The target was an HU family DNA-binding protein from a Planctomycetota bacterium.

Target sequence: MATAKTPAKKPVSVAKDVLAGKGYTKAQLQSALAEIVSAEGVEVTKKEAGAVVDALVKVLITTAKKNEKGATLPGLGKLVLRKTKARMGRNPQTGEPVKIKANKKLAFRIAKAAKVEAGIIKAD

Starting minibinder: SDILNLIIKKMKKLLRSIYKRPKNKRKAIRFIKRIAKIMIMIAFGDKDVDKKVDKADRAIDKTAEKLDQ

Modelled complex:
């Protein structure tokens, strides 16, 4: 698709472009969110919209660290901190036993509803 | 708990920023309370959400009262 950045001299809705699936920077995302929220009747700046996103991310990560069930973003998915146990493995080249250390991994599990909305699976 | 205090702290800071442009203060307060509720629901699910939302609402109202002075 030839979605060249439009060098338009007219005002362009950043929110419309982002929602149309065009590529965007962090700044463009923040501007799009500020535009959407301001249309609801509360004028917010790009920086204020960014602060909301930053707070949301902090809440998600902090919750996932403290709650073994993870942090659910309704409609999209769940942020989970997984801990792997120490175990014995084997060196594939020598066959010798090797101690595998306990580890932590942060994962994001996509909700069924998001897969349905994206057309990946069908609704039951 | 620590997560609720984090949410309240961030929402009070956001309210102070929006309040610098005091157009439609009532809508601004409502917006902040709505965001706080969403974040509380993310952090705690359905458990004791009403109590936590009430605490956040009172903190937001108190902050707005101070800003109106």
């Amino acid at each position: 698709m030839a979605t060249a950045k439009t060098p338009a001299k007219k005002p362009v809705s950043v929110a419309k472009d982002v929602l149309a699936g065009k590529g965007y920077t962090k700044a463009q995302l923040q501007s799009a969110l500020a535009e959407i929220v301001s249309a609801e009747g509360v004028e917010v700046t790009k920086k204020e919209a960014g602060a909301v996103v930053d707070a949301l991310v902090k809440v998600l990560i902090t919750t996932a660290k403290k709650n073994e069930k993870g942090a659910t973003l309704p409609g999209l998915g769940k942020l989970v901190l997984r801990k792997t146990k120490a175990r014995m493995g084997r060196n594939p080249q020598t066959g010798e036993p090797v101690k595998i250390k306990a580890n932590k991994k942060l994962a994001f599990r996509i909700a069924k509803a998001a897969k349905v909305e994206a057309g990946i699976i069908k609704a039951d | 708990s620590d997560i609720l205090n984090l949410i309240i702290k961030k929402m009070k800071k956001l309210l102070r920023s929006i309040y610098k442009r005091p157009k439609n203060k009532r809508k601004a307060i409502r917006f902040i309370k709505r965001i706080a509720k969403i974040m509380i629901m993310i952090a705690f699910g359905d458990k004791d959400v009403d109590k936590k939302v009430d605490k956040a609402d009172r903190a937001i109202d108190k902050t707005a009262e101070k800003l109106d002075q």

All structures and binding effects described here were predicted by computation, and none was measured.

## Variant 1: I42→L and A43→V

Once I42→L and A43→V were introduced into the binder's second helix, the predicted interaction weakened greatly. I42 had rested against target L60, whereas leucine, which branches farther from the backbone, met target L73 and P74. V43 pressed on target T63, which alanine had only grazed, and binder L6 replaced I3 against target T62. The new shapes may have disturbed the hydrophobic fit, though neither mutation was tested alone. The starting design remained the template, the best design so far and the basis for the next variant.

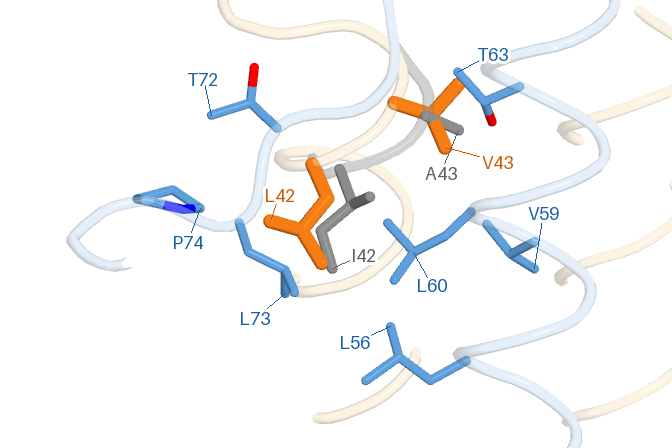
I42→L and A43→V near target L60, T63, L73 and P74, with old side chains in gray, new ones in orange and target residues in blue. Only one of the repeated predictions is pictured each time, with dashes for its possible hydrogen bonds; the discussion ignores those that don't recur across predictions.

## Variant 2: I32→P and K51→R

Predicted affinity after I32→P in helix 2 and K51→R in helix 3 was sharply reduced. Neither position had a lasting target contact before or after. Proline lacks the backbone NH needed for helical hydrogen bonding, so it may have distorted the helix carrying binder F31, I35 and M39 to the interface. The pair was dropped.

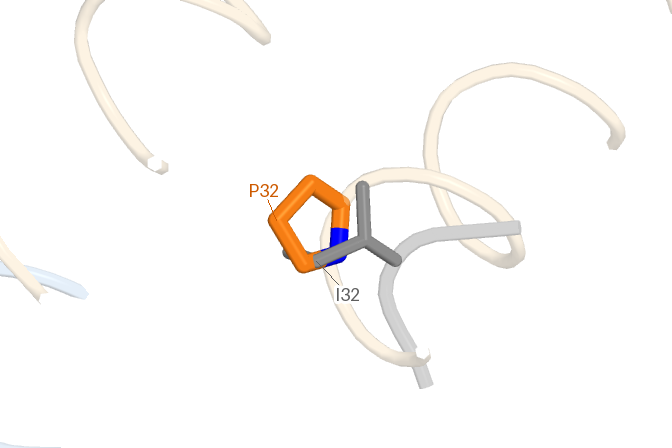
I32→P, with no target residue close enough to draw.

## Variant 3: A43→S

The A43→S variant was expected to bind about as tightly as the template. Serine formed a hydrogen bond to target T63, where alanine had only brushed V59 and T63. A hydroxyl must give up water to make such a bond, which may have cancelled the benefit. A43 stayed.

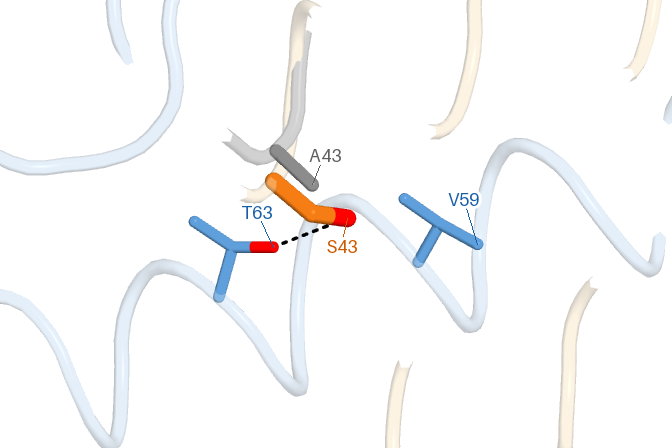
A43→S beside target V59 and T63.

## Variant 4: K10→S

The modelled effect of K10→S, in helix 1, was roughly neutral. Lysine had lain against target A55, which the shorter serine hardly reached, suggesting that this contact contributed little. The template kept K10.

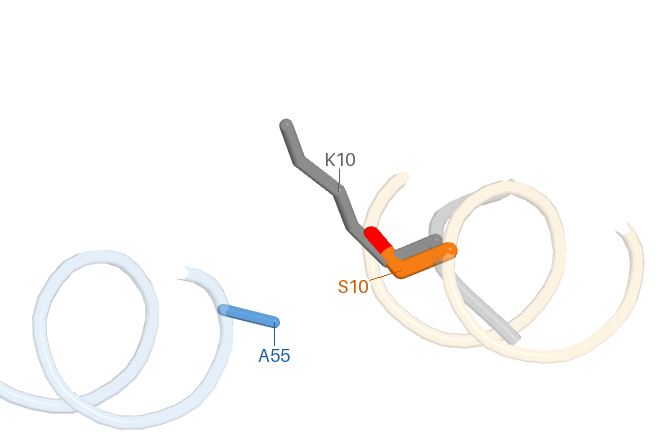
K10→S beside target A55.

## Variant 5: R21→M and I35→V

Together, R21→M and I35→V were predicted to destabilize the complex severely. In the template, loop residue R21 formed a salt bridge with target E48 and a hydrogen bond to the backbone of target E43, while I35 in helix 2 sat against target V52. The variant could not be placed reliably, so its contacts were unknown. Methionine lacks arginine's charge and side-chain donors, and valine is shorter than isoleucine; either loss could have mattered. Both mutations were discarded.

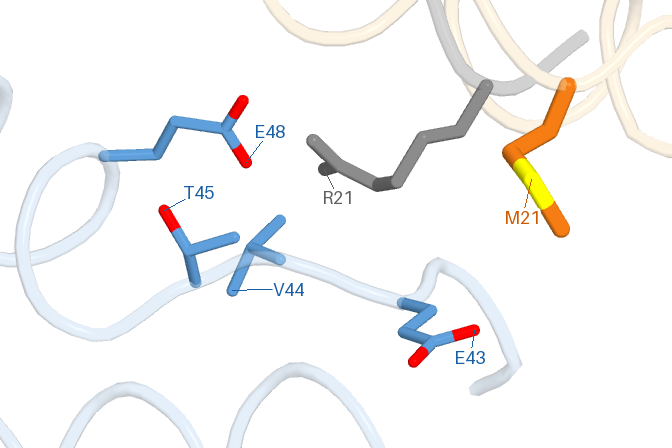
R21→M, with the variant laid onto the template's pose, near target E43, V44, T45 and E48.

## Variant 6: L6→A and F31→Y

The thing to know about L6→A with F31→Y was that the pair weakened the computed interaction. In helix 1, alanine lost leucine's contact with target K58. In helix 2, tyrosine kept phenylalanine's contacts with target V37 and V42. The cost could have come from lost packing or from a hydroxyl beside nonpolar valines, and the template stood.

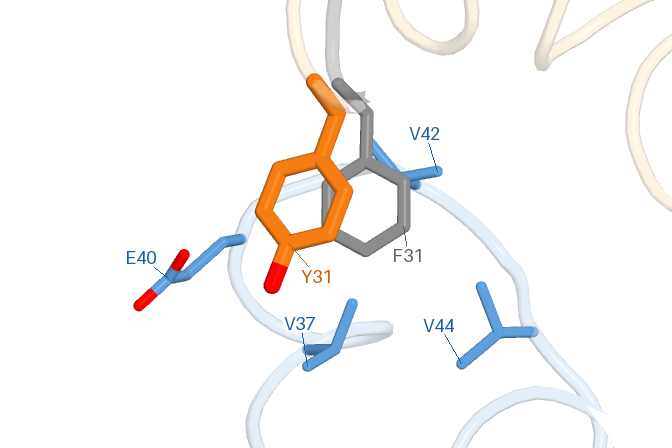
F31→Y among target V37, E40, V42 and V44.

## Variant 7: A28→I and I42→F

Once A28→I and I42→F entered helix 2, predicted binding fell steeply. A28 had skimmed target V42 and I42 had met target L60, but the variant had no trustworthy bound arrangement to compare. Crowding by the larger side chains was one possible reason. Neither was kept.

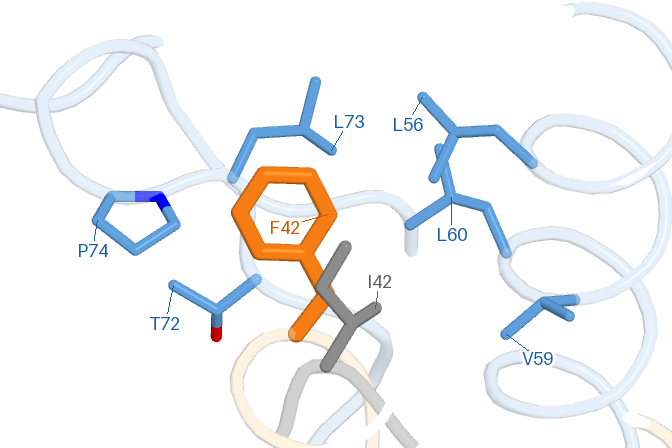
I42→F near target L56, V59, L60 and L73.

## Variant 8: L14→A

Computed affinity after L14→A, in helix 1, was reduced. Leucine had packed against target E48 and V52, while alanine retained only a glancing touch on V52. New contacts from binder I18 to target E48 and binder K27 to target G41 apparently did not make up for the missing hydrophobic bulk. L14 was retained.

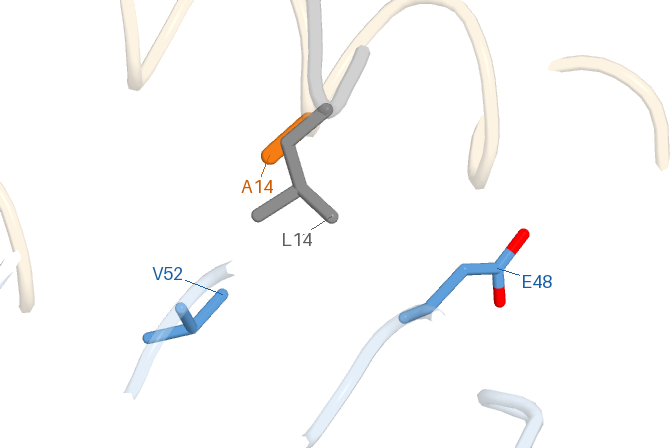
L14→A beside target E48 and V52.

## Variant 9: K10→M and R26→K

With K10→M and R26→K, the binder was expected to hold the target about as well as the template did. Methionine preserved the contact with target A55, and position 26 in helix 2 remained unengaged. Binder I18 reached target E48, and binder N24 hydrogen-bonded to the backbone of target G41, without evident benefit. The template was unchanged.

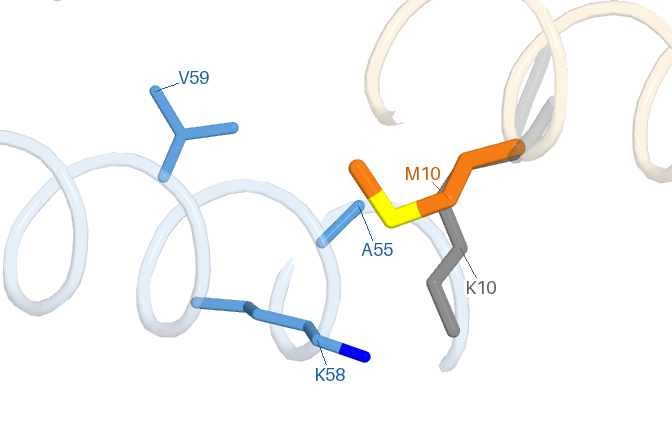
K10→M near target A55, K58 and V59.

## Variant 10: L6→Y

The predicted effect of L6→Y on binding was positive. Leucine had leaned on target K58, whereas tyrosine spread across A55, K58 and V59. Its broad ring probably covered this face of the target helix better, including the nonpolar stem of the lysine. Binder N24 also bonded to the backbone of target G41, although that bond had brought no evident gain in variant 9. This variant became the template.

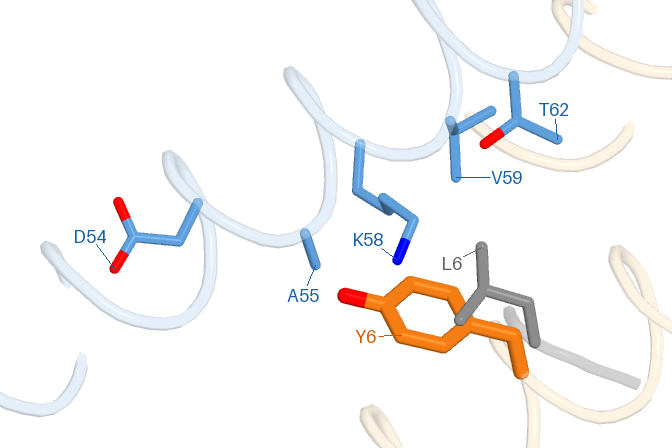
L6→Y against target D54, A55, K58, V59 and T62.

## Variant 11: Y6→L and P22→Q

Combining Y6→L with P22→Q left the modelled complex about as stable as before. Position 6 fell back to target K58 alone. In the loop, where proline had made no steady contact, glutamine met target V42 and E43 and hydrogen-bonded to the E43 backbone. Binder K27 engaged target E40 and V42, while N24 lost its bond. Gains around the loop may have offset the loss of the ring. The template kept Y6 and P22.

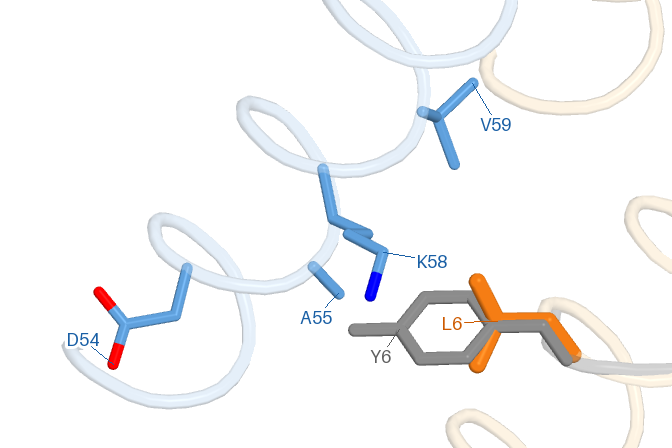
Y6→L near target D54, A55, K58 and V59.

## Variant 12: A28→L

The point about A28→L was that it left predicted binding essentially alone. Despite its size, leucine only grazed target V42, as alanine had, so the added bulk seemed to find little to grip. It was not carried forward.

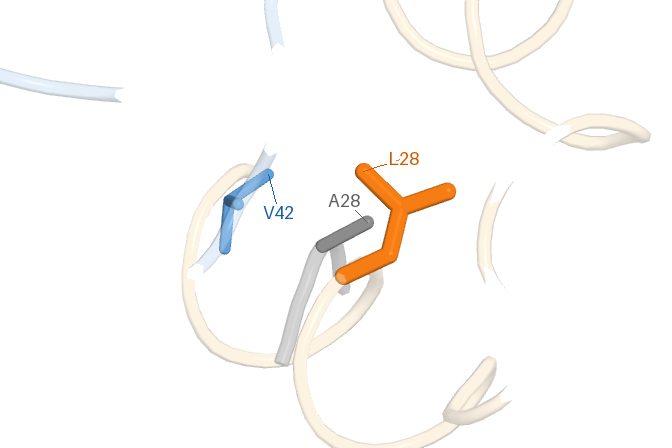
A28→L beside target V42.

## Variant 13: I18→M and I38→M

Once I18→M in helix 1 and I38→M in helix 2 were introduced, the computed interaction strengthened. I18 had lightly touched target E43, V44 and E48; M18 hydrogen-bonded to E48 through its own backbone. M38 just reached target L56, where isoleucine had made no steady contact. Binder F31 also gained target V44, while N24 lost its bond to target G41. Flexible methionines may have let the helices settle more closely, but neither could be credited alone. Both joined Y6 in the new template.

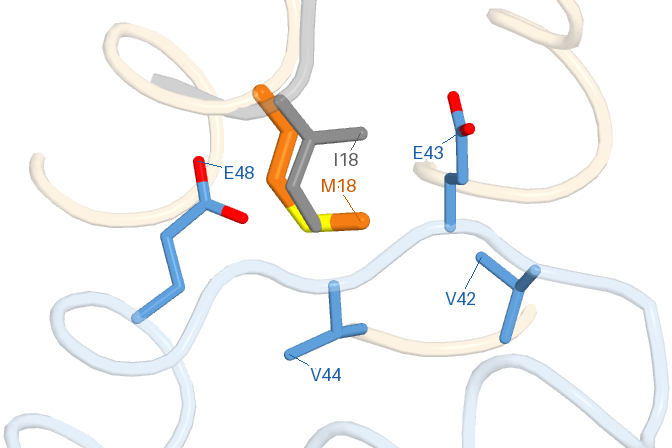
I18→M near target V42, E43, V44 and E48.

## Variant 14: A28→V

Predicted affinity after A28→V was about unchanged. Valine lost alanine's faint contact with target V42, and the bond from binder M18 to target E48 disappeared too. This suggested that the bond was not essential to the preceding gain. A28 stayed.

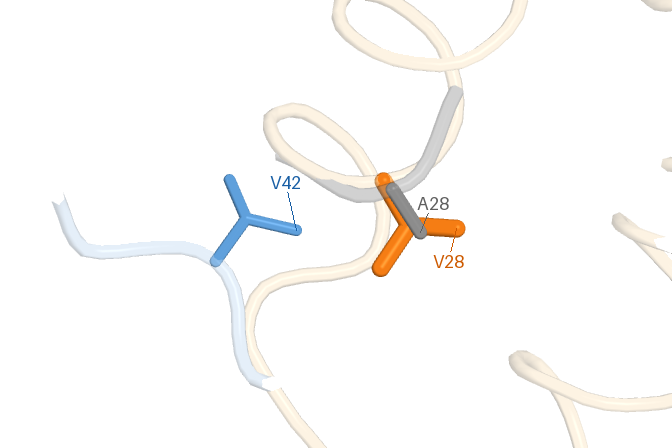
A28→V beside target V42.

## Variant 15: P22→N and A28→L

The variant carrying P22→N and A28→L was expected to bind much like the template. Unlike proline, asparagine lay against target E43 and hydrogen-bonded to its backbone, while L28 still only brushed target V42. Binder M18 exchanged its bond to target E48 for packing against V44. The new contacts brought no clear advantage, and neither mutation was adopted.

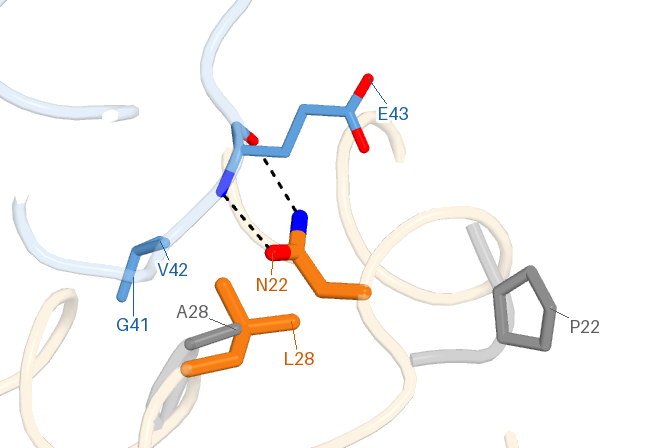
P22→N and A28→L near target G41, V42 and E43, with the old binder laid onto the new pose.

## Variant 16: A28→I and F31→V

The computed effect of A28→I with F31→V was negative. F31 had covered target V37, V42 and V44, but valine scarcely reached V42. Position 28 remained marginal to the interface. Since leucine and valine had been tolerated there, the missing ring was the likelier cause, although it was not tested alone. The template was retained.

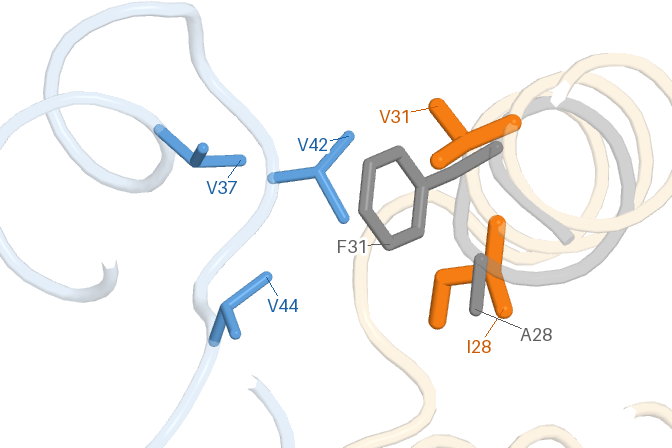
F31→V and A28→I near target V37, V42 and V44.

## The final design and what the target wanted

The best design by prediction was variant 13, which carried L6→Y, I18→M and I38→M.

Final sequence: SDILNYIIKKMKKLLRSMYKRPKNKRKAIRFIKRIAKMMIMIAFGDKDVDKKVDKADRAIDKTAEKLDQ

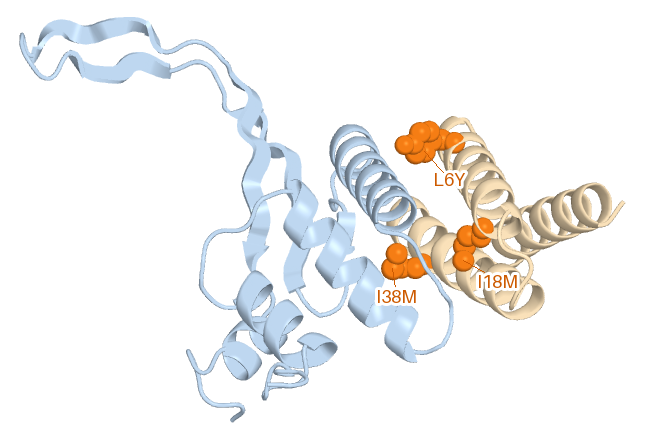
The whole final complex, with the target in pale blue, the binder in pale orange and side chains that differ from the start as orange spheres.

The predictions favored a broad hydrophobic face on the binder's first two helices. On helix 1, that meant tyrosine at position 6 over target A55, K58 and V59, nonpolar I3 and I7 alongside it, and leucine's bulk at 14 near target E48. On helix 2, it meant F31 over target V37, V42 and V44, with I35, M39 and I42 following the target helix from V52 to L60. Methionines at 18 and 38 were favored as a pair. Binder S17 and R21 supplied a hydrogen bond and a positive charge for target E48, although their separate contributions were untested.

Binder positions 10, 22 and 28 appeared tolerant, and extra hydrogen bonds did not reliably improve predicted affinity. The predictions argued against shrinking L14. Less certainly, because the mutations came in pairs, they also argued against alanine at 6, removing the ring at 31, replacing R21 or I42, shortening I35, and putting proline inside helix 2.